Side-chain changes in a minibinder against a bacterial hydrogenase maturation protease

The target, a bacterial hydrogenase maturation protease: MPKKLAVIGIGNTLRRDDGIGIVVLESLLKLYKREDIDYFNFGSASFDLLHRIKNYHNVLLIDGINAGFGVGELKINELKDIEYKLDSSFASTHEFNLKSIFEFSKKLGIKTKIYLAGIQVEDTSFGEGTSETLAQKKEDILKEIVKFIDKTFP

The starting binder, 94 residues long: SRFERLVEEAFNDIFEAASKGEDAEESGRRLAEKYIEEVVEILGRGELDDLRNELLDLAKEKGKNEKERFAIAKGLYFFMKFLIQLYDEIMARR

Structure prediction before any mutation:
């Protein structure tokens, strides 16, 4: 039987802040794991993400974004509610294209509710570890995501 | 029109590659390279969304079942990914 929620970390830990989705996912697994949730490290996500998400009622994607917010600012939205922003205002920090995933899921008849926990990044140059600014905010980001998960998927 | 022929020809190539079980990333890259010159000649950057949507509509229409539609869509995904990359590289040099 499919579980109700998958939490999916997206990003590249070899590109500084672009790894934030993976870092947060790993922290969820270490500190706040729930037995009714599946957790996936999807790295540099591509089309195969759609095969994963179609098997769940709900998916929470955790990803670094470039959207002009303050660094480390977290925005959690259902993708259908930010459709108009996906091309220009809410871009993922890597080759993963949120608009393509949304459009393909619609056209393929995938009924999954897809949420995005977007974390504003600043430094995606080659290198390990997040920027100092983002690192200082990681604990607050994690707590907000846990709060969202517990409220929305009790 | 030239756009309609582009859509039809690209879709037929994507469909055939998927039907043969070709690796979608490899076929997508090859087909993006095949079509990039015509695409740059015919389409502006914003019209690449129109191309993607027309190809997706054909995938929904021509795929006989969910498995086939997913296979076609995977090839289409990589085709568009590499096509956009090539398009942007060409335009950055101008």
């Amino acid at each position: 039987m499919p579980k109700k929620l998958a939490v999916i970390g997206i990003g590249n830990t070899l590109r500084r802040d672009d790894g934030i989705g993976i870092v947060v996912l790993e922290s969820l697994l270490k500190l706040y794991k729930r037995e009714d949730i599946d957790y996936f490290n999807f790295g540099s996500a591509s089309f195969d993400l759609l095969h994963r998400i179609k098997n769940y009622h709900n998916v929470l994607l955790i990803d670094g974004i470039n959207a002009g917010f303050g660094v480390g600012e977290l925005k959690i939205n259902e993708l259908k509610d930010i459709e108009y922003k996906l091309d220009s205002s809410f871009a993922s920090t890597h080759e993963f294209n949120l608009k393509s995933i949304f459009e393909f899921s619609k056209k393929l008849g995938i009924k999954t509710k897809i949420y995005l926990a977007g974390i504003q990044v600043e430094d995606t140059s080659f290198g390990e570890g997040t920027s100092e600014t983002l690192a200082q905010k990681k604990e607050d980001i994690l707590k907000e995501i846990v709060k969202f998960i517990d409220k929305t998927f009790p | 029109s030239r756009f309609e022929r582009l859509v039809e020809e690209a879709f037929n190539d994507i469909f055939e590659a998927a039907s043969k079980g070709e690796d979608a990333e490899e076929s997508g890259r090859r087909l993006a390279e095949k079509y990039i010159e015509e695409v740059v000649e015919i389409l502006g950057r914003g019209e690449l969304d129109d191309l993607r949507n027309e190809l997706l509509d054909l995938a929904k229409e021509k795929g006989k079942n969910e498995k086939e539609r997913f296979a076609i869509a995977k090839g289409l995904y990589f085709f568009m990914k590499f096509l956009i990359q090539l398009y942007d590289e060409i335009m950055a040099r101008r």

All structures and binding outcomes here come from computation, not measurement.

The site is a helical surface with a hydrophobic centre, formed by the target's Phe47, Leu50, Phe104 and Leu108, and a charged rim that includes Asp48, Lys99 and Lys107. The binder covers the centre with Leu56 from helix 3 and Phe70, Ala73, Leu76 and Tyr77 from helix 4. Its Asp49, Asp57 and Lys74 form salt bridges with the target's Lys99, Lys107 and Asp48, respectively. Each round changes the current lead, initially the starting binder, and is judged against it.

Round 1 changes phenylalanine 70 to tyrosine, lysine 74 to tryptophan and phenylalanine 78 to methionine, and the variant is far less likely to bind, by the model. In the lead, Phe70 rests against the target's Phe47, Leu50, His51 and Leu108, Lys74 lies on target Phe47 while pairing with Asp48, and Phe78 has no lasting contact. The variant cannot be placed reliably. A hydroxyl in a greasy patch and a lost salt bridge are both plausible costs, but they are not separated here.

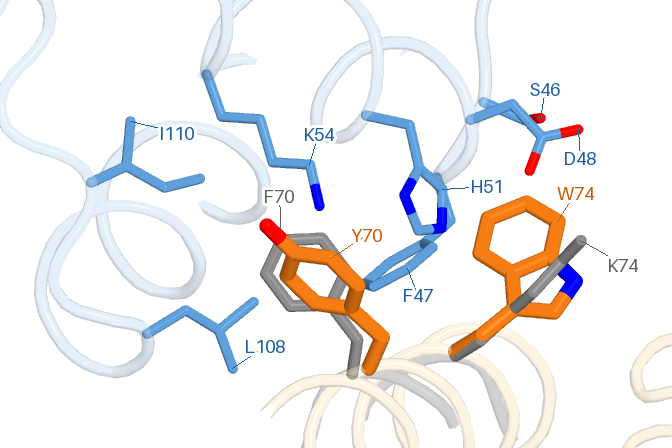
Phenylalanine 70 to tyrosine and lysine 74 to tryptophan, overlaid on the earlier pose, with old side chains gray, new ones orange and target residues, including Phe47, Asp48 and His51, blue. Each close-up shows one of several predicted models, with close polar atoms joined by dashes; the text counts only contacts that most of the models share.

Round 2 changes phenylalanine 70 to glutamine, alanine 73 to tryptophan and tyrosine 77 to phenylalanine. By the score, it is greatly inferior. The binder's Ala73 tucks among the target's Phe47, Phe104 and Leu108, and Tyr77 meets target Ser46, Phe47, Ser100 and Phe104. No dependable pose emerges. I suspect an indole is too large for the alanine's space, though the polar glutamine or the missing hydroxyl could also contribute.

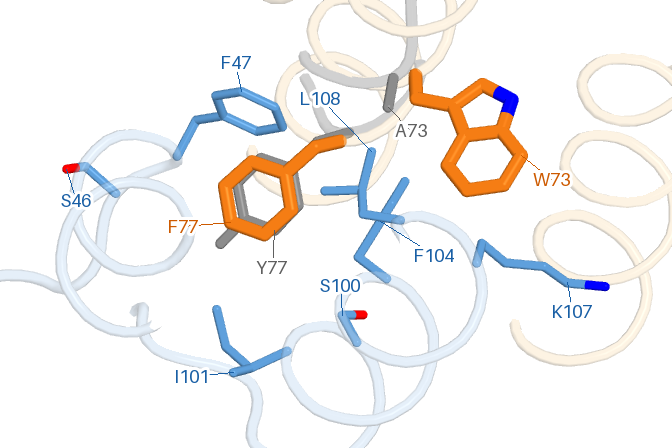
Tyrosine 77 to phenylalanine and alanine 73 to tryptophan, near target Phe47, Ser100, Phe104 and Leu108.

Round 3 changes only alanine 73 to leucine, which the model finds less likely to bind. The target's Phe47, Phe104 and Leu108 ought to suit leucine chemically, yet the binder's placement becomes uncertain. Size is the likely trouble: where a methyl group fits, a longer branched chain may hold helix 4 off the surface.

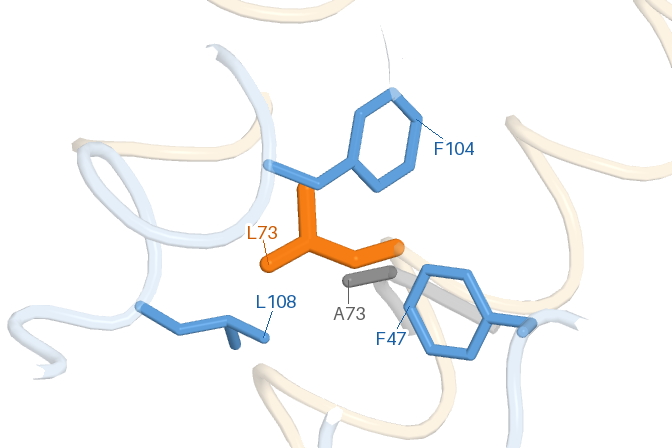
Alanine 73 to leucine, among target Phe47, Phe104 and Leu108.

In round 4, leucine 76 to isoleucine is superior by the score and becomes the current lead. Leu76 leans on the target's Phe104, whereas Ile76 has no consistent target contact in this structure, so the contacts do not explain the gain.

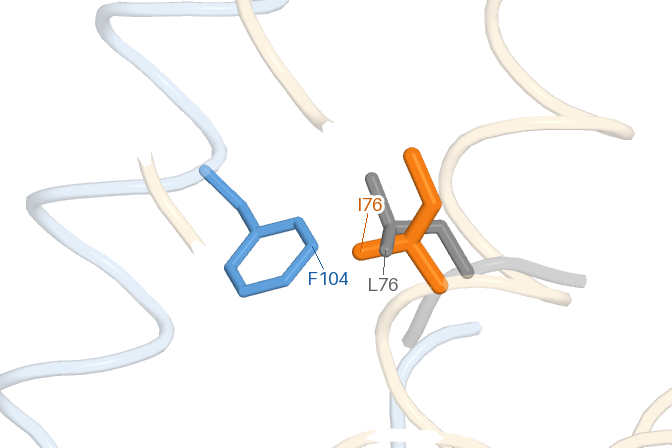
Leucine 76 to isoleucine, with target Phe104.

Round 5 changes phenylalanine 70 to leucine and lysine 74 to methionine, making binding much less likely, by the model. In this lead, Phe70 reaches the target's Lys54 and Ile110 as well as its earlier partners. The variant has no trustworthy pose, but leucine offers less surface than the ring, and methionine cannot keep the salt bridge to target Asp48. Either could matter.

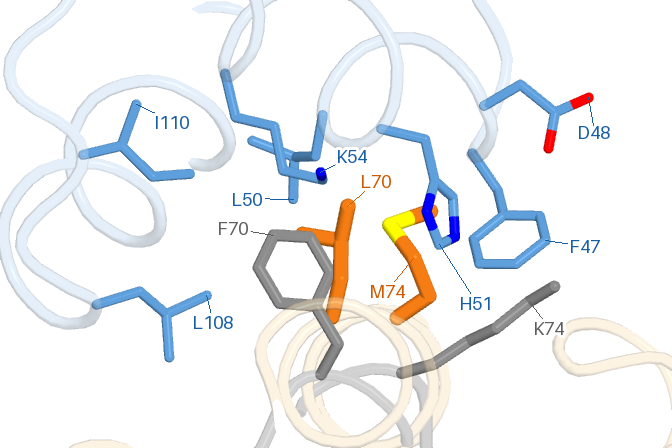
Phenylalanine 70 to leucine and lysine 74 to methionine, beside target Phe47, Asp48, Leu50 and His51.

Round 6 changes isoleucine 84 to glutamine and comes out about level by the score, so the lead stays. Ile84, farther along helix 4, touches the target's Phe90, and glutamine finds no regular partner. That hydrophobic contact appears to be worth little.

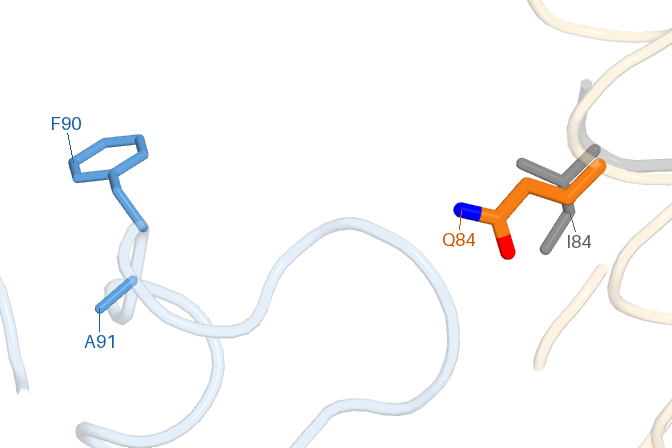
Isoleucine 84 to glutamine, with target Phe90 and Ala91.

Round 7 pairs aspartate 49 to glutamine with lysine 81 to glycine, and the result is inferior by the score. In the current lead, Asp49 only grazes the target's Lys99 and Lys81 has no stable contact, so direct contacts explain little, and the variant's pose is unresolved. Glycine may loosen helix 4, or losing the acid may weaken a longer-range attraction to that target lysine.

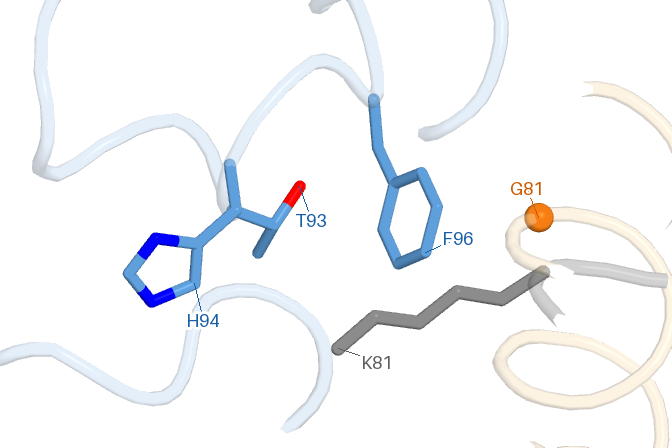
Lysine 81 to glycine, with target Thr93, His94 and Phe96.

With arginine 52 to serine in round 8, the design is less likely to bind, by the model. Arg52, on helix 3, lies against the target's Phe104, although it also brings a positive charge near target Lys99. Serine removes that repulsion but scarcely reaches the ring. The packing of the long arginine chain seems to outweigh its awkward charge.

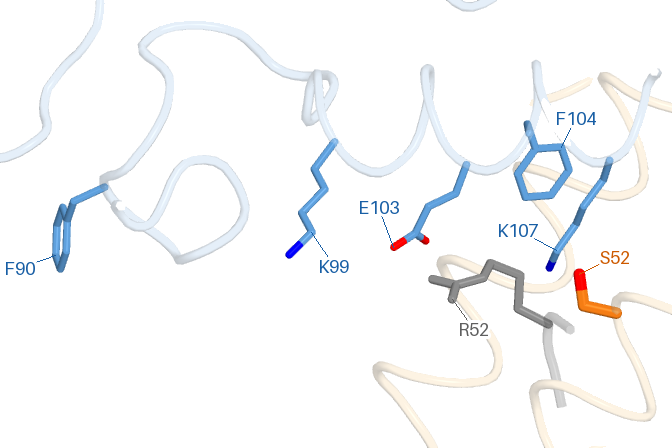
Arginine 52 to serine, near target Lys99, Glu103 and Phe104.

Round 9 changes lysine 60 to aspartate, and the score rates it far inferior. Lys60, on helix 3, merely brushes the target's Lys107, and the variant has no reliable placement, so the contacts leave this large drop unexplained. An acid near a target lysine looks attractive, but aspartate is a poor helix former and would sit a turn from the binder's own Asp57, which may count against it.

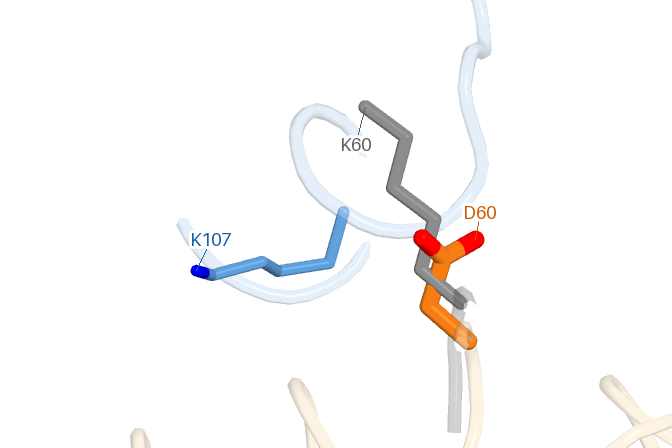
Lysine 60 to aspartate, with target Lys107.

Round 10 changes arginine 45 to glutamine and phenylalanine 70 to tryptophan. By the model it is about as likely to bind as the lead, and neither change is kept. Position 45 on helix 3 has no steady partner either way, and Trp70 covers the same target residues as Phe70. Elsewhere, the binder's Arg52 gains contact with target Glu103, while its Asp49 approaches the like-charged target Asp87. Position 70 seems to have room for a larger ring without clearly profiting from it.

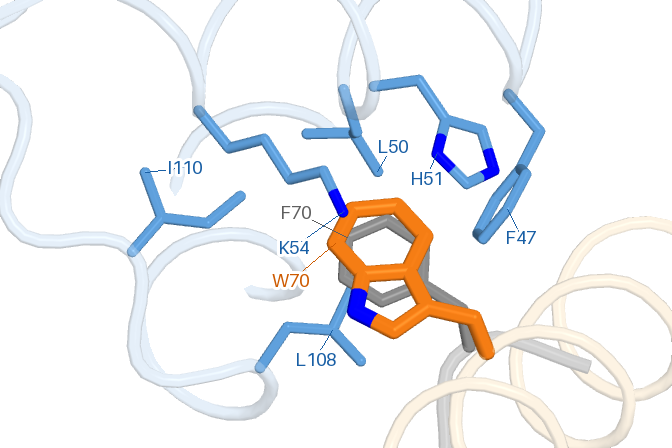
Phenylalanine 70 to tryptophan, against target Phe47, Leu50, His51, Lys54, Leu108 and Ile110.

Round 11 combines aspartate 57 to glutamate, lysine 60 to alanine and alanine 73 to leucine, and is much inferior by the score. There is no convincing pose to inspect. Leu73 is already unfavorable alone and probably crowds the centre again. Lengthening the acid at 57 could also disturb its salt bridge with target Lys107, but the blame cannot be apportioned.

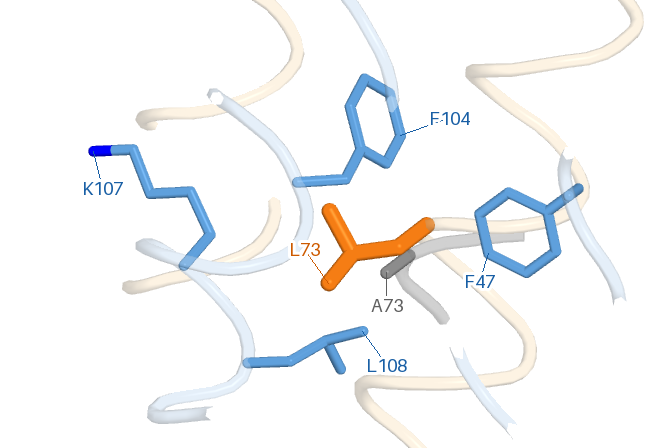
Alanine 73 to leucine, with target Phe47, Phe104, Lys107 and Leu108.

Round 12 changes glutamate 66 to threonine, phenylalanine 70 to tyrosine and isoleucine 84 to alanine; the model makes this variant less likely to bind. Glu66, on helix 4, forms a salt bridge with target Lys54 that threonine loses. Tyr70 retains only the target's Phe47 and His51, and Ala84 lets go of target Phe90. Since that last contact seems dispensable in round 6, suspicion falls mainly on the lost bridge and the tyrosine.

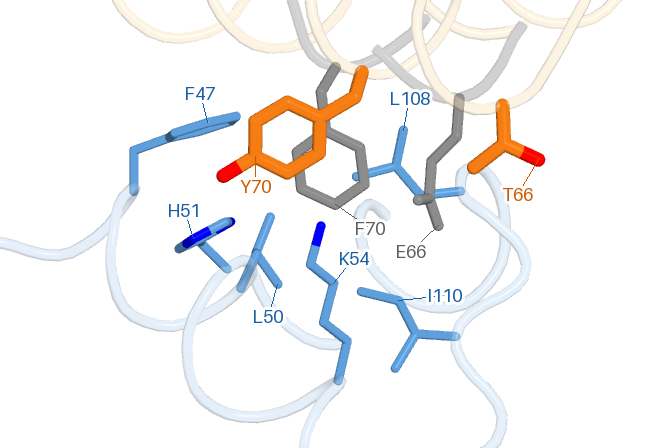
Phenylalanine 70 to tyrosine and glutamate 66 to threonine, near target Phe47, His51 and Lys54.

In round 13, tyrosine 77 to serine leaves the design far less likely to bind, by the model. The lead's Tyr77 sits against the target's Phe47 and Phe104, and with serine the binder has no well-defined position. This single change suggests that a large side chain spanning those rings is central to the interface.

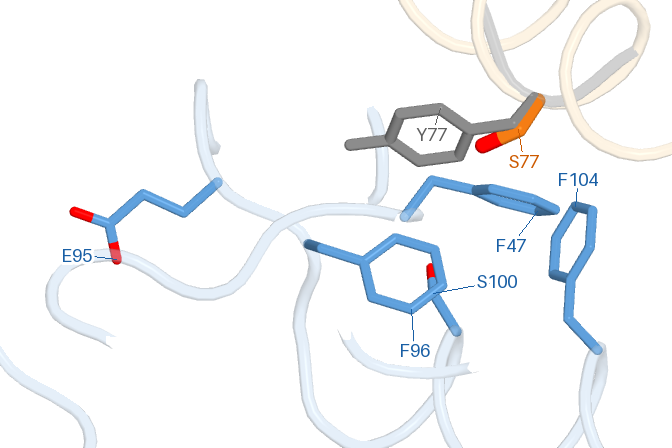
Tyrosine 77 to serine, overlaid on the earlier pose, with target Phe47, Phe96, Ser100 and Phe104.

Round 14 changes lysine 60 to valine. The variant is superior by the score and takes over as the current lead. Valine, like lysine, only skims the target's Lys107, while the binder's Arg52 picks up target Glu103. Removing a positive charge beside a target lysine may help, but aspartate does that too and fares badly, so the neutral, hydrophobic character of valine may matter as well.

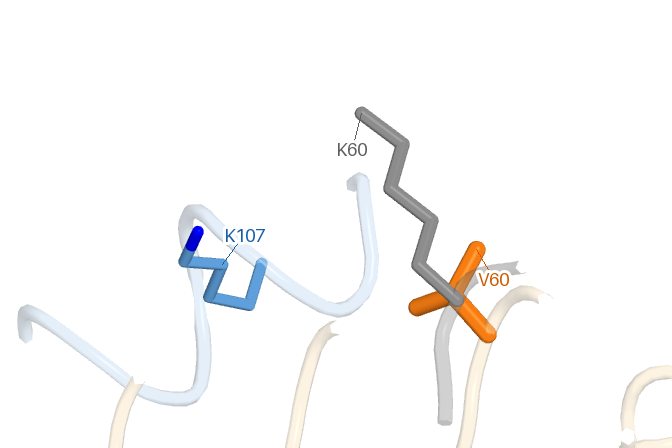
Lysine 60 to valine, with target Lys107.

Round 15 changes phenylalanine 70 to tryptophan and tyrosine 77 to tryptophan, which makes binding more likely, by the model, and both are carried forward. Trp77 keeps the tyrosine's contacts with target Ser46, Phe47, Ser100 and Phe104 and adds Leu50 and Phe96. Trp70 also gains target Leu50. On helix 3, the binder's Val60 settles against target Lys107 as its Asn53 withdraws. Given the level result with Trp70 in round 10, the broader ring at 77 is the likelier contributor, though it is not tested alone.

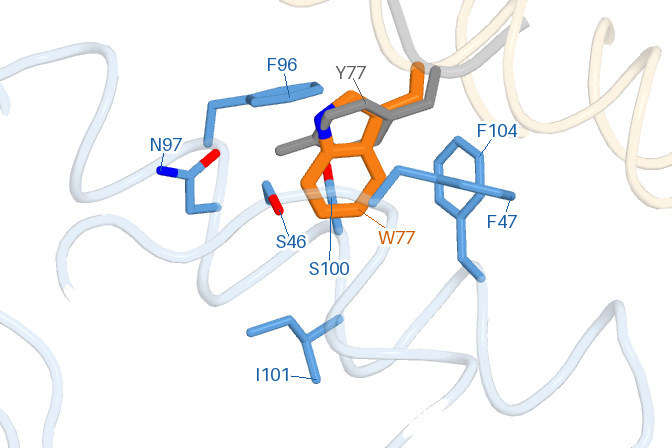
Tyrosine 77 to tryptophan, among target Ser46, Phe47, Phe96, Ser100 and Phe104.

In round 16, aspartate 57 to tyrosine proves far inferior by the score. The salt bridge from Asp57 to the target's Lys107 disappears, and tyrosine makes no lasting contact in its place. A new touch between the binder's Lys81 and target Glu95 does not compensate. I read the charge pair as an important anchor for helix 3.

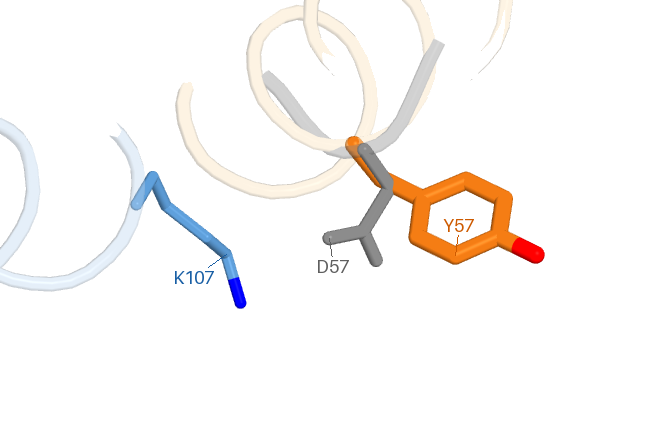
Aspartate 57 to tyrosine, with target Lys107.

Round 17 changes tryptophan 77 to glutamine and methionine 80 to valine, and by the model the design is much less likely to bind. In the lead, Trp77 spreads across the target's Phe47, Phe96 and Phe104, and Met80, a turn along helix 4, also meets target Phe96. The variant's pose is uncertain. Losing the ring probably hurts, as with serine at 77, and the shorter valine may add to the cost.

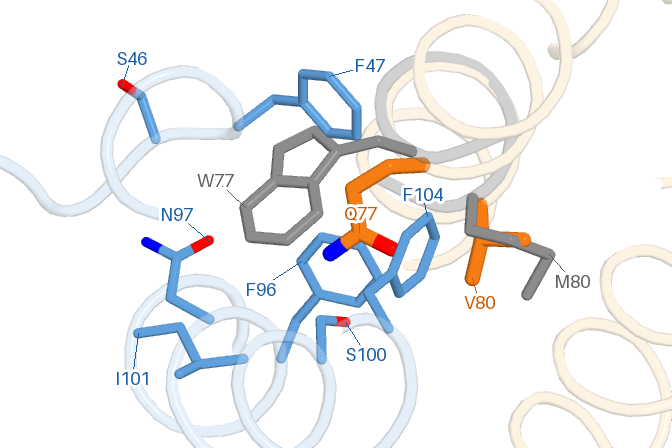
Tryptophan 77 to glutamine and methionine 80 to valine, overlaid on the earlier pose, with target Phe47, Phe96 and Phe104.

Round 18 changes glycine 46 to glutamate, asparagine 53 to aspartate and tryptophan 70 to methionine. Superior by the score, it becomes the current lead. Glu46 has no regular target contact but may stabilize helix 3 better than glycine. Asn53 only grazes target Glu103, whereas Asp53 lies against target Lys107, at the price of a like charge near Glu103. Met70 keeps just the target's Phe47 and His51. Meanwhile the binder's Arg52 forms a salt bridge with target Glu103 while nearing Lys99, its Trp77 gains target Asn97, and its Val60 slips off target Lys107. A steadier helix and better charge pairing may offset the smaller footprint at 70, but no single change can take the credit.

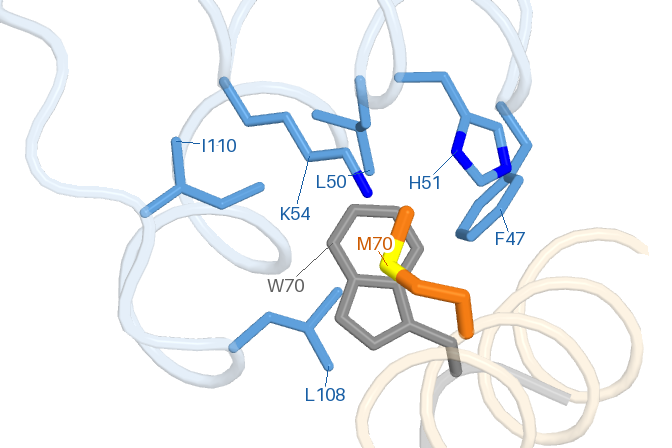
Tryptophan 70 to methionine, with target Phe47, Leu50, His51, Lys54, Leu108 and Ile110.

The best design overall is the lead from round 18: SRFERLVEEAFNDIFEAASKGEDAEESGRRLAEKYIEEVVEILGREELDDLRDELLDLAVEKGKNEKERMAIAKGIWFFMKFLIQLYDEIMARR

It differs from the start by Glu46, Asp53, Val60, Met70, Ile76 and Trp77. By the model it is far more likely to bind than the starting binder, and its interface is predicted with confidence. In this complex its Ile76 does touch the target's Phe104, and its Met80, Lys81 and Ile84 gather around target Phe96.

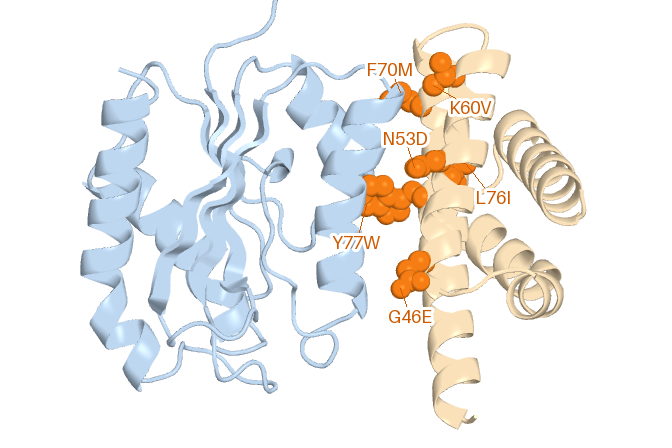
The whole final complex, with the target pale blue, the binder pale orange and side chains that differ from the start as orange spheres.

Against this target, the predictions favor close hydrophobic packing over Phe47 and Phe104, extending to Phe96. On the binder that means a large aromatic at 77, tryptophan in the best design, beside a small alanine at 73, with Leu56 and the long chain of Arg52 covering target Phe104. Binder position 70 looks more permissive, since phenylalanine, tryptophan and methionine all appear in leads, while tyrosine, glutamine and leucine appear only in inferior combinations. Isoleucine at 76 and valine at 60 are preferred, for reasons the contacts do not settle.

Around the rim, the predictions favor complementary charges, most clearly the binder's Asp57 against target Lys107. Its Asp49, Arg52, Glu66 and Lys74 pair with the target's Lys99, Glu103, Lys54 and Asp48, respectively, though none of those bridges is tested in isolation. What the predictions argue against in the binder is bulk at 73, a smaller polar residue at 77, serine at 52, aspartate at 60, and trading the acid at 57 for an aromatic ring.